# Antibody Fv variants against the PGC-1β RRM domain

The target is the RRM domain of human peroxisome proliferator-activated receptor gamma coactivator 1-beta (PGC-1β).

Target (residues carry no prefix): RVVYIQNLSSDMSSRELKRRFEVFGEIEECEVLTRNRRGEKYGFITYRCSEHAALSLTKGAALRKRNEPSFQLSY

Starting Fv (heavy and light chains prefixed H: and L:, each numbered sequentially): VH: QVQLQQSGPRLVRPSQTLSLTCAISGDSITNTYVTWSWIRQSPSRGLEWLGRTYYQSRWNNEYAVSVKSRITVNPDTSRNQFTLQLNSVTPEDTALYYCARKDDGPEYDYTDYWGQGTLVTVSS VL: QSALTQPASVSGSPGQSITISCTGTSSDIVLLAYLTWYQQHPDKAPKVLLYYGDERYSGVSSRFSGSKSGNTASLTISGLQAEDQADYHCSSDVGDSEMVFGGGTKLTVL

A model of the two together, with the target as the first chain:
């Protein structure tokens, strides 16, 4: 049910990440965290259903905007 | 504050090239948070995105598959404008043409500035 | 065919609420992540109403609201007024894909 997302832009917030990934299903928790070095951001999303988490792994990379680095998604 | 002013001919003959210009004021064409598009509208096809140009480390272009073989969108930084060239036009290219700016930052995803529109007729 | 499907027309009386749908394909669910609604009056360029499906553009009345369910996004106009008579378009611009528009919906205020 938990998906981890690496390589988030420095402008990313938990609200924005949740808003984008809600397209795959209901989200219970979403948090964006900053790595200490260079301000690199990562996050996690806890979906209500494991099927929605699996869908996000399959299709979530397409949610990248043009001025953002590619998302790296994993369990 | 941001304004897009279109110019170019309104009548083009079949097989010729349609050329339009969009002059930008109140923003820079090199603004890395936006993209610059051409969009057309006709009764039969509705709103149809044609292509865009934008600056992200370098100039980038993306074109709709339906026109990719015939279209070029070029930025002009010295004049703060961008152009549309659509080659080998047919009467099916008759439409109202808009240039537009999309705010494409992380918090936004909308095209909020549009030129005034240019009705281009392709006819003999 | 557009990847986004809208009804050709809807109608309502002043004071009522109406809903306009915009449906993507089940295989392309990500189209709805960046769903934007535009209002267009005759002889004018489209104006942004909502982006991200439910966020109002600056200055847009709270009478306009949006929602998403499955592969369908909805625009709801409450307290319908005569000036709401216009065309309404949904659009999406996902990642490296082309920007797409729905076919548009003509709203008639009776």
């Amino acid at each position: 049910r938990v998906v981890y997302i690496q390589n988030l832009s420095s402008d990313m917030s938990s609200r924005e990440l949740k808003r984008r990934f809600e397209v795959f299903g209901e989200i219970e928790e979403c948090e964006v965290l900053t790595r200490n070095r260079r301000g690199e951001k990562y996050g996690f999303i806890t979906y209500r259903c494991s099927e929605h988490a699996a869908l996000s792994l399959t299709k979530g990379a397409a949610l990248r905007k043009r001025n953002e680095p590619s998302f790296q998604l994993s369990y | 504050q941001v304004q897009l002013q279109q110019s170019g001919p309104r009548l083009v003959r079949p097989s010729q090239t349609l050329s339009l210009t969009c002059a930008i004021s109140g923003d820079s064409i090199t603004n890395t948070y936006v993209t610059w598009s051409w969009i057309r509208q006709s009764p039969s096809r509705g709103l149809e995105w044609l292509g865009r140009t934008y600056y992200q480390s370098r100039w980038n272009n993306e074109y709709a598959v339906s026109v990719k073989s015939r279209i070029t969108v070029n930025p002009d930084t010295s004049r703060n404008q961008f152009t549309l060239q659509l080659n080998s036009v047919t009467p099916e290219d008759t439409a109202l043409y808009y240039c537009a700016r999309k705010d494409d930052g992380p918090e936004y995803d909308y095209t909020d500035y549009w030129g005034q529109g240019t009705l281009v007729t392709v006819s003999s | 065919q557009s990847a986004l499907t809208q009804p050709a027309s809807v109608s309502g009386s002043p004071g009522q609420s109406i809903t306009i749908s915009c449906t993507g394909t089940s295989s392309d669910i990500v189209l709805l992540a960046y769903l934007t609604w535009y209002q267009q009056h005759p002889d004018k360029a489209p104006k942004v109403l909502l982006y991200y499906g439910d966020e109002r553009y600056s200055g847009v009345s709270s009478r306009f609201s949006g929602s998403k369910s499955g592969n369908t996004a909805s625009l709801t106009i409450s307290g319908l007024q005569a000036e709401d008579q216009a065309d309404y378009h949904c659009s999406s611009d996902v990642g490296d894909s082309e920007m797409v528009f729905g076919g548009g919906t003509k709203l008639t205020v009776l």

All structures and binding outcomes below are computed predictions, and none has been measured.

## H:D104E and L:G95A

Together, H:D104E and L:G95A are expected to enhance affinity over the starting Fv. In CDR-H3, H:Asp104 forms salt bridges with Lys65 and Arg66 in a target loop; the longer glutamate keeps only the Arg66 bridge but also packs against that residue. In CDR-L3, L:Ala95 rests against Arg64 and Lys65, and the glycine's backbone hydrogen bond to Arg66 gives way to one from L:Val94. L:Val30 gains contact with Ala62, while L:Tyr34 loses Arg20 and Lys65. The added packing may outweigh these losses. This design becomes the parent.

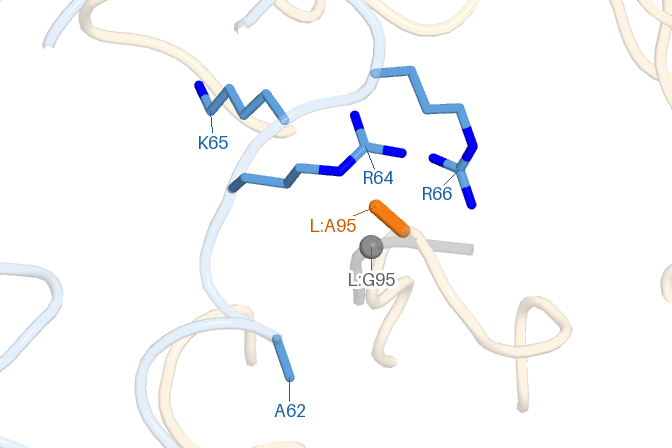
L:G95A, with the old residue in gray, the new in orange, and target Ala62, Arg64, Lys65 and Arg66 in blue. Here and below, any dashes link polar atoms that lie close in one sampled model; the description keeps to bonds found in a majority of the models.

## H:Y54D and H:K102E

The design with H:Y54D and H:K102E is far inferior to the parent by the score. In the parent, H:Tyr54 of CDR-H2 packs against Arg66, and H:Lys102 of CDR-H3 holds a positive charge near it. Acids might seem suited to this arginine, but the variant cannot be placed reliably on the target, so its contacts offer no explanation.

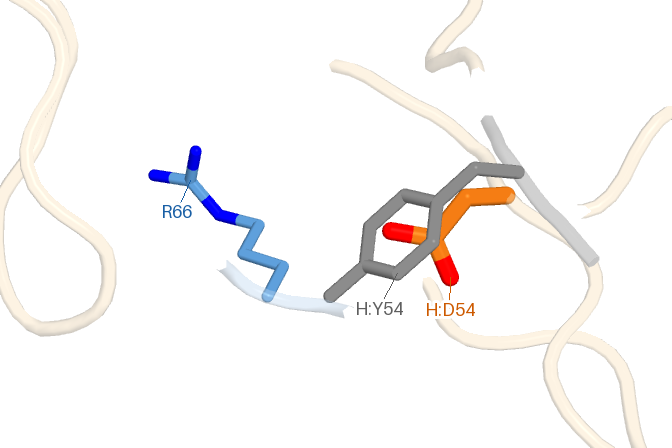
H:Y54D with target Arg66.

## L:D28E and L:V30F

Combining L:D28E and L:V30F in CDR-L1 is expected to reduce affinity. L:Asp28 only grazes Lys59, and the glutamate makes no lasting contact. L:Val30 sits against the helical residues Phe24, Ala62 and Leu63, whereas phenylalanine exchanges Leu63 for Lys59. L:Val94 also loses Ala62. The ring may be too bulky for this hydrophobic patch, despite hydrogen bonds gained elsewhere, but its effect is not isolated.

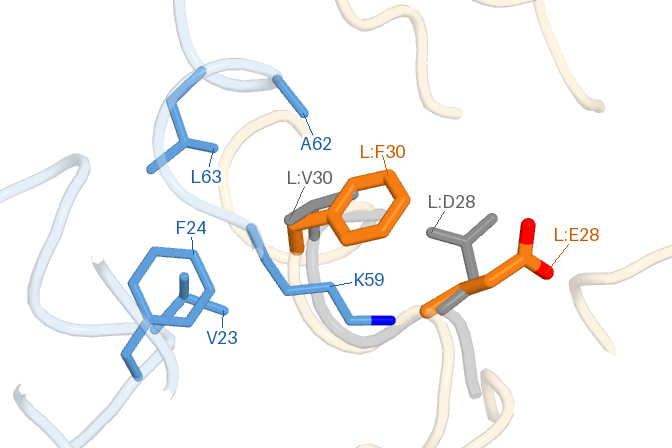
L:V30F and L:D28E with target Val23, Phe24, Lys59, Ala62 and Leu63.

## L:S27Y

L:S27Y leaves expected affinity about the same, and the parent is kept. The CDR-L1 serine has a backbone hydrogen bond to Lys59, while tyrosine finds no stable partner, suggesting that this bond contributes little.

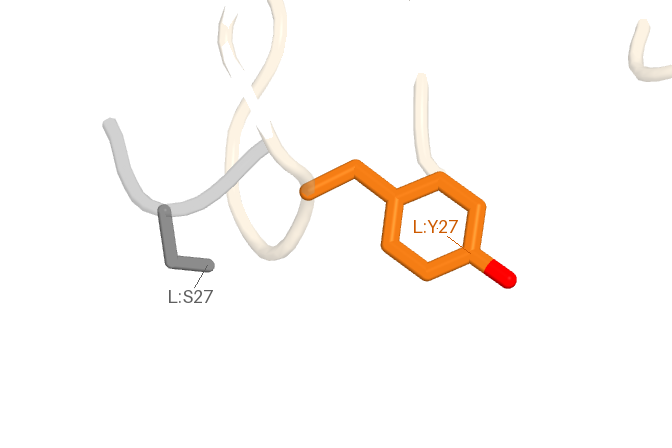
L:S27Y, with the parent superimposed on the new pose and no target residue near enough to draw.

## H:Y108K

By the score, the single change H:Y108K is superior. Tyrosine and lysine make the same backbone hydrogen bond from CDR-H3 to Lys65, so the visible gains lie elsewhere. H:Tyr33 now hydrogen bonds to Asp11, and H:Glu104 adds a backbone hydrogen bond to Lys65 and a bond to the main chain of Arg66. The lysine may act indirectly, by altering how its loop settles. It is carried forward in the new parent.

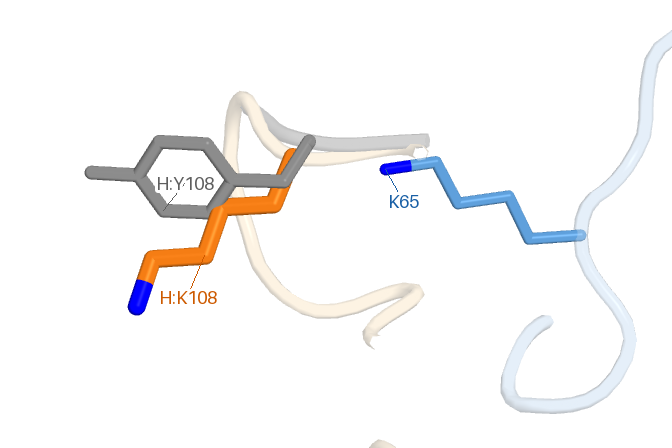
H:Y108K with target Lys65.

## H:E104D and L:D96Q

Reduced affinity is expected from H:E104D with L:D96Q. The shorter H:Asp104 retains the Arg66 salt bridge but no longer packs against that residue or bonds to its backbone, and the bond to Asn67 disappears. In CDR-L3, neutral glutamine gives up the salt bridge between L:Asp96 and Arg64. H:Tyr33 also releases Asp11. Shorter reach, lost negative charge or both could be responsible.

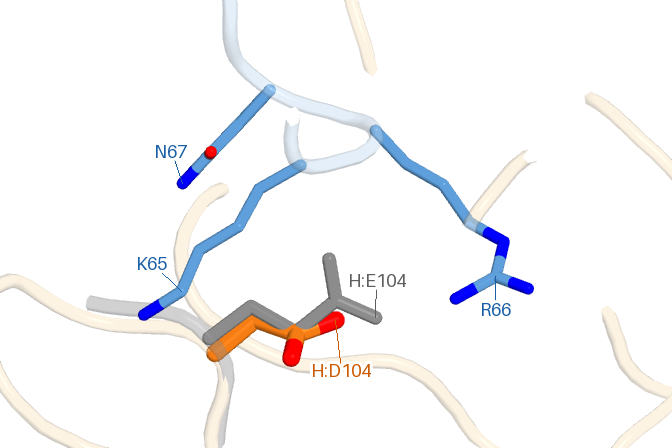
H:E104D with target Lys65, Arg66 and Asn67.

## H:R52W and L:V94D

H:R52W paired with L:V94D is expected to reduce affinity greatly. H:Arg52 of CDR-H2 lies against Arg66 despite their like charges, and L:Val94 touches Ala62 while making a backbone hydrogen bond to Arg66. The prediction yields no dependable arrangement for the variant. Tryptophan may crowd Arg66, or aspartate may be costly to bury against an alanine.

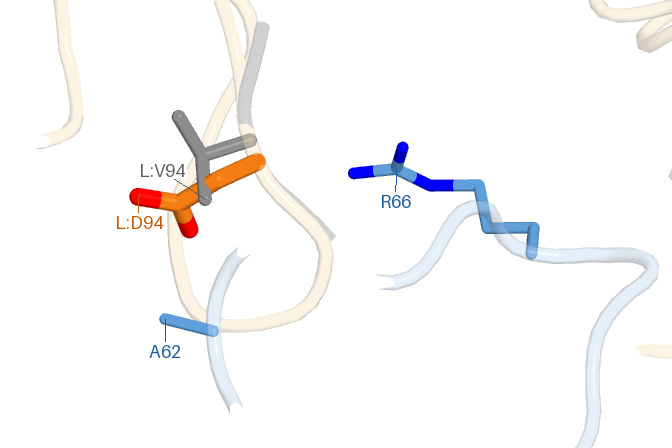
L:V94D with target Ala62 and Arg66.

## H:T32F and L:D93G

With H:T32F and L:D93G, the design is inferior by the score. In CDR-H1, phenylalanine packs against Asn67, which threonine hardly reaches. Glycine in CDR-L3, however, removes the salt bridge from L:Asp93 to Arg66, and H:Glu104 loses hydrogen bonds to Arg66 and Asn67. The new packing apparently fails to make up for weaker polar support around the arginine.

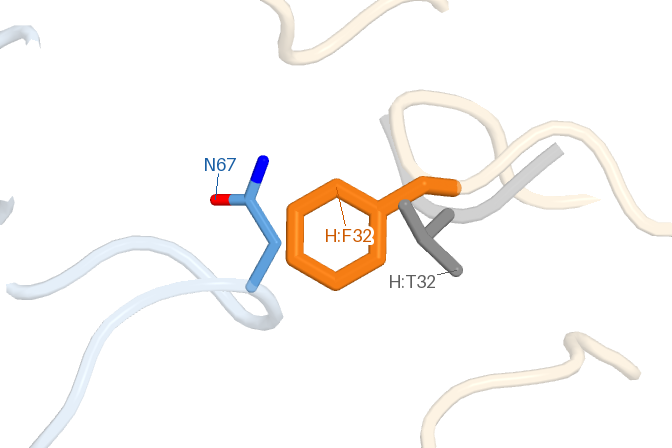
H:T32F with target Asn67.

## L:I29V and L:A95P

The changes L:I29V and L:A95P are expected to reduce affinity. L:Ile29 of CDR-L1 covers Val23 and Phe24; valine keeps Phe24 but trades Val23 for Leu55 and Lys59. L:Pro95 extends the alanine's contact with Arg64 to Lys65 and Arg66. Meanwhile, the backbone hydrogen bonds from L:Ser27 to Lys59 and L:Val94 to Arg66 vanish, and L:Val30 leaves Ala62. A smaller side chain and a rigid proline may shift their loops unfavorably.

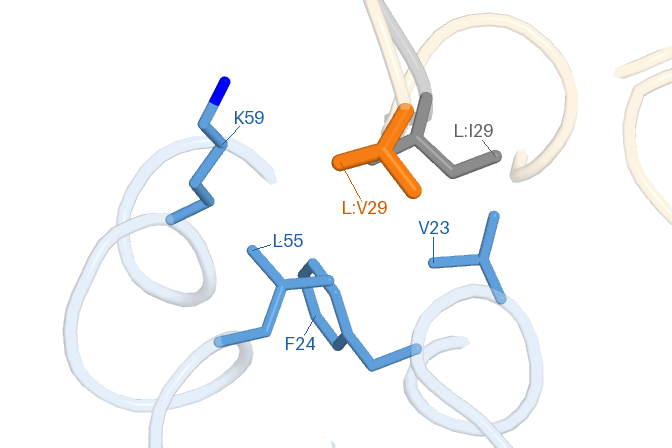
L:I29V with target Val23, Phe24, Leu55 and Lys59.

## H:Y33K and L:D96Q

Introducing H:Y33K and L:D96Q gives an inferior design by the score. The hydrogen bond from H:Tyr33 in CDR-H1 to Asp11 is lost, and lysine forms no lasting replacement despite its complementary charge. L:Gln96 lies against Ala62 instead of pairing with Arg64. Both changes make the binder more positive, which may suit this basic site poorly.

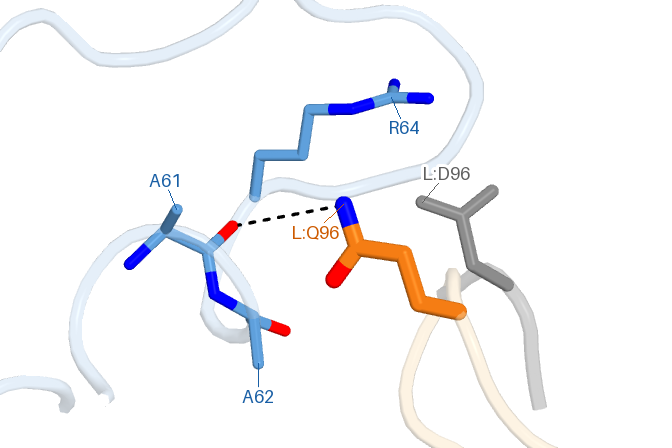
L:D96Q with target Ala61, Ala62 and Arg64.

## H:Y54R and L:D96A

Relative to the parent, H:Y54R with L:D96A is expected to reduce affinity. H:Arg54 packs against Arg66 as the tyrosine does, but brings a like charge close, while L:Ala96 cannot form the Arg64 salt bridge. H:Glu104 also loses hydrogen bonds along Lys65 to Asn67. Poorer charge complementarity is a plausible cause.

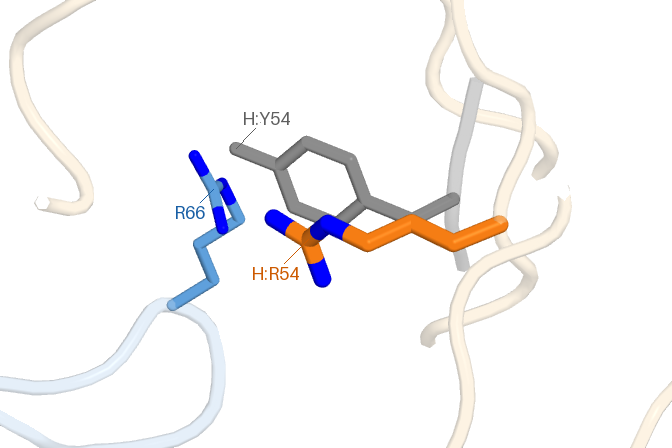
H:Y54R with target Arg66.

## H:Y33S and L:D96Q

The combination of H:Y33S and L:D96Q is inferior by the score. The small serine loses the Asp11 hydrogen bond and merely brushes Asn67, while glutamine replaces the Arg64 salt bridge with marginal contact at Arg64 and Arg66. Either change could account for the result.

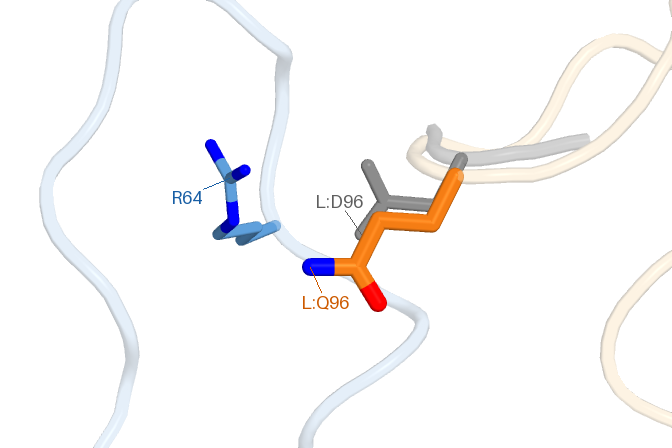
L:D96Q with target Arg64.

## H:K102L and H:D109H

Enhanced affinity is expected from H:K102L with H:D109H, both in CDR-H3. Leucine removes a positive charge beside Arg66 while making only slight contact. H:His109 skims Lys65, where the aspartate has no consistent partner, and both H:Glu104 and L:Tyr34 gain packing against Lys65. Relief of repulsion may contribute, although neither change is tested alone. Both pass into the new parent.

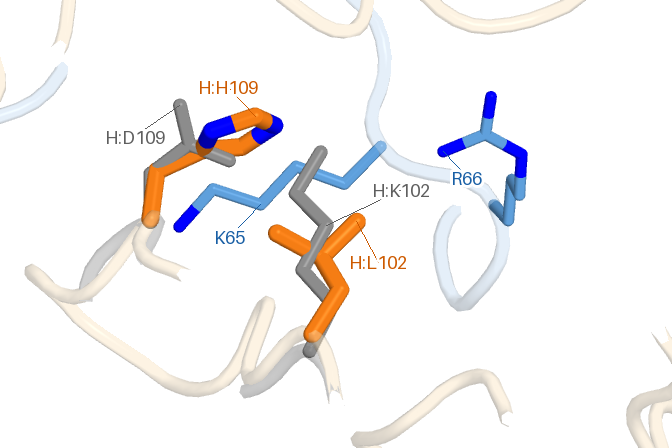
H:K102L and H:D109H with target Lys65 and Arg66.

## H:L102F and H:P106S

H:L102F with H:P106S is inferior to this parent by the score. Phenylalanine engages Arg66 no more than leucine does, and serine gives up most of the contact between H:Pro106 and Asp11. H:Glu104 loses hydrogen bonds to Arg66 and Asn67, and L:Tyr34 leaves Lys65. Added bulk or the loss of proline's rigidity may unsettle CDR-H3.

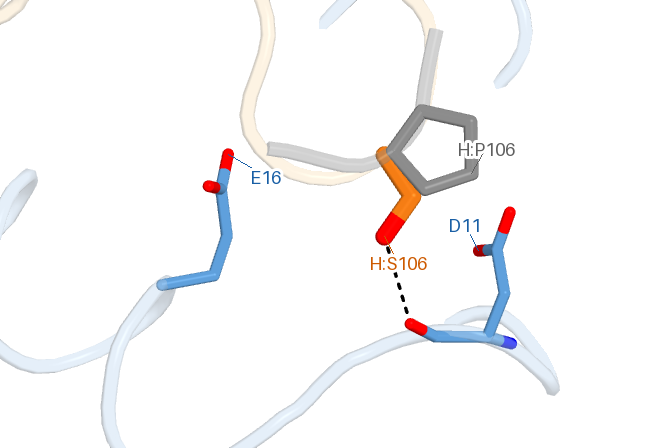
H:P106S with target Asp11 and Glu16.

## H:Q56T and L:D96E

Expected affinity is essentially unchanged by H:Q56T with L:D96E, so the parent stands. In CDR-H2, threonine only grazes Arg66 and Asn67, against which H:Gln56 packs, although H:Tyr33 gains contact with Asn67. L:Glu96 keeps the negative charge without a stable Arg64 salt bridge. Since every design with a neutral residue here is inferior, charge may matter more than that particular bridge, but accompanying changes leave this uncertain.

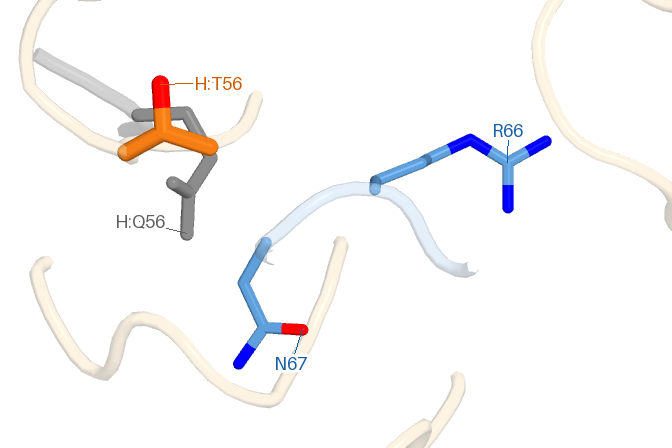
H:Q56T with target Arg66 and Asn67.

## H:K102L, H:D104E, H:Y108K, H:D109H and L:G95A together

The best design of the series carries these five changes. It is far superior to the starting Fv by the score, and its interface is predicted with moderate confidence.

Sequence: VH: QVQLQQSGPRLVRPSQTLSLTCAISGDSITNTYVTWSWIRQSPSRGLEWLGRTYYQSRWNNEYAVSVKSRITVNPDTSRNQFTLQLNSVTPEDTALYYCARLDEGPEKHYTDYWGQGTLVTVSS VL: QSALTQPASVSGSPGQSITISCTGTSSDIVLLAYLTWYQQHPDKAPKVLLYYGDERYSGVSSRFSGSKSGNTASLTISGLQAEDQADYHCSSDVADSEMVFGGGTKLTVL

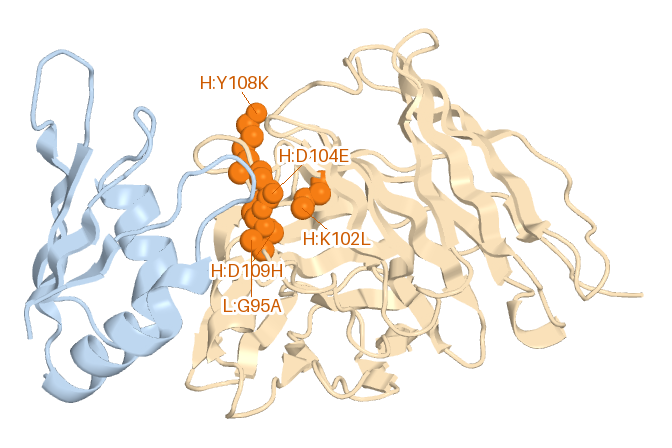
The whole complex, with the target in pale blue, the binder in pale orange, and side chains that differ from the start as orange spheres.

The predictions favor a binder that meets the basic Arg64 to Asn67 loop with acids and close packing. Arg66 is central, forming salt bridges with H:Glu104, L:Asp93 and framework H:Glu62 while lying against H:Arg52, H:Tyr54 and H:Gln56. Judging from paired changes, the preferred residues are glutamate at H:104, uncharged leucine at H:102, histidine at H:109, alanine at L:95 and an acid at L:96. Lysine at H:108 is the only gain isolated by a single change.

Around this center, the predictions favor aliphatic L:Ile29 and L:Val30 on the helical patch of Val23, Phe24, Ala62 and Leu63, with H:Tyr33 and H:Pro106 against Asp11. H:Glu107 and L:Glu55 pair with Arg15 and Arg19 in the model, though neither is varied. Designs that strip acids from CDR-L3, or include an aromatic ring at L:30 or proline at L:95, are disfavored. Adding acids is no general remedy: the combinations most strongly disfavored are H:Y54D with H:K102E and H:R52W with L:V94D.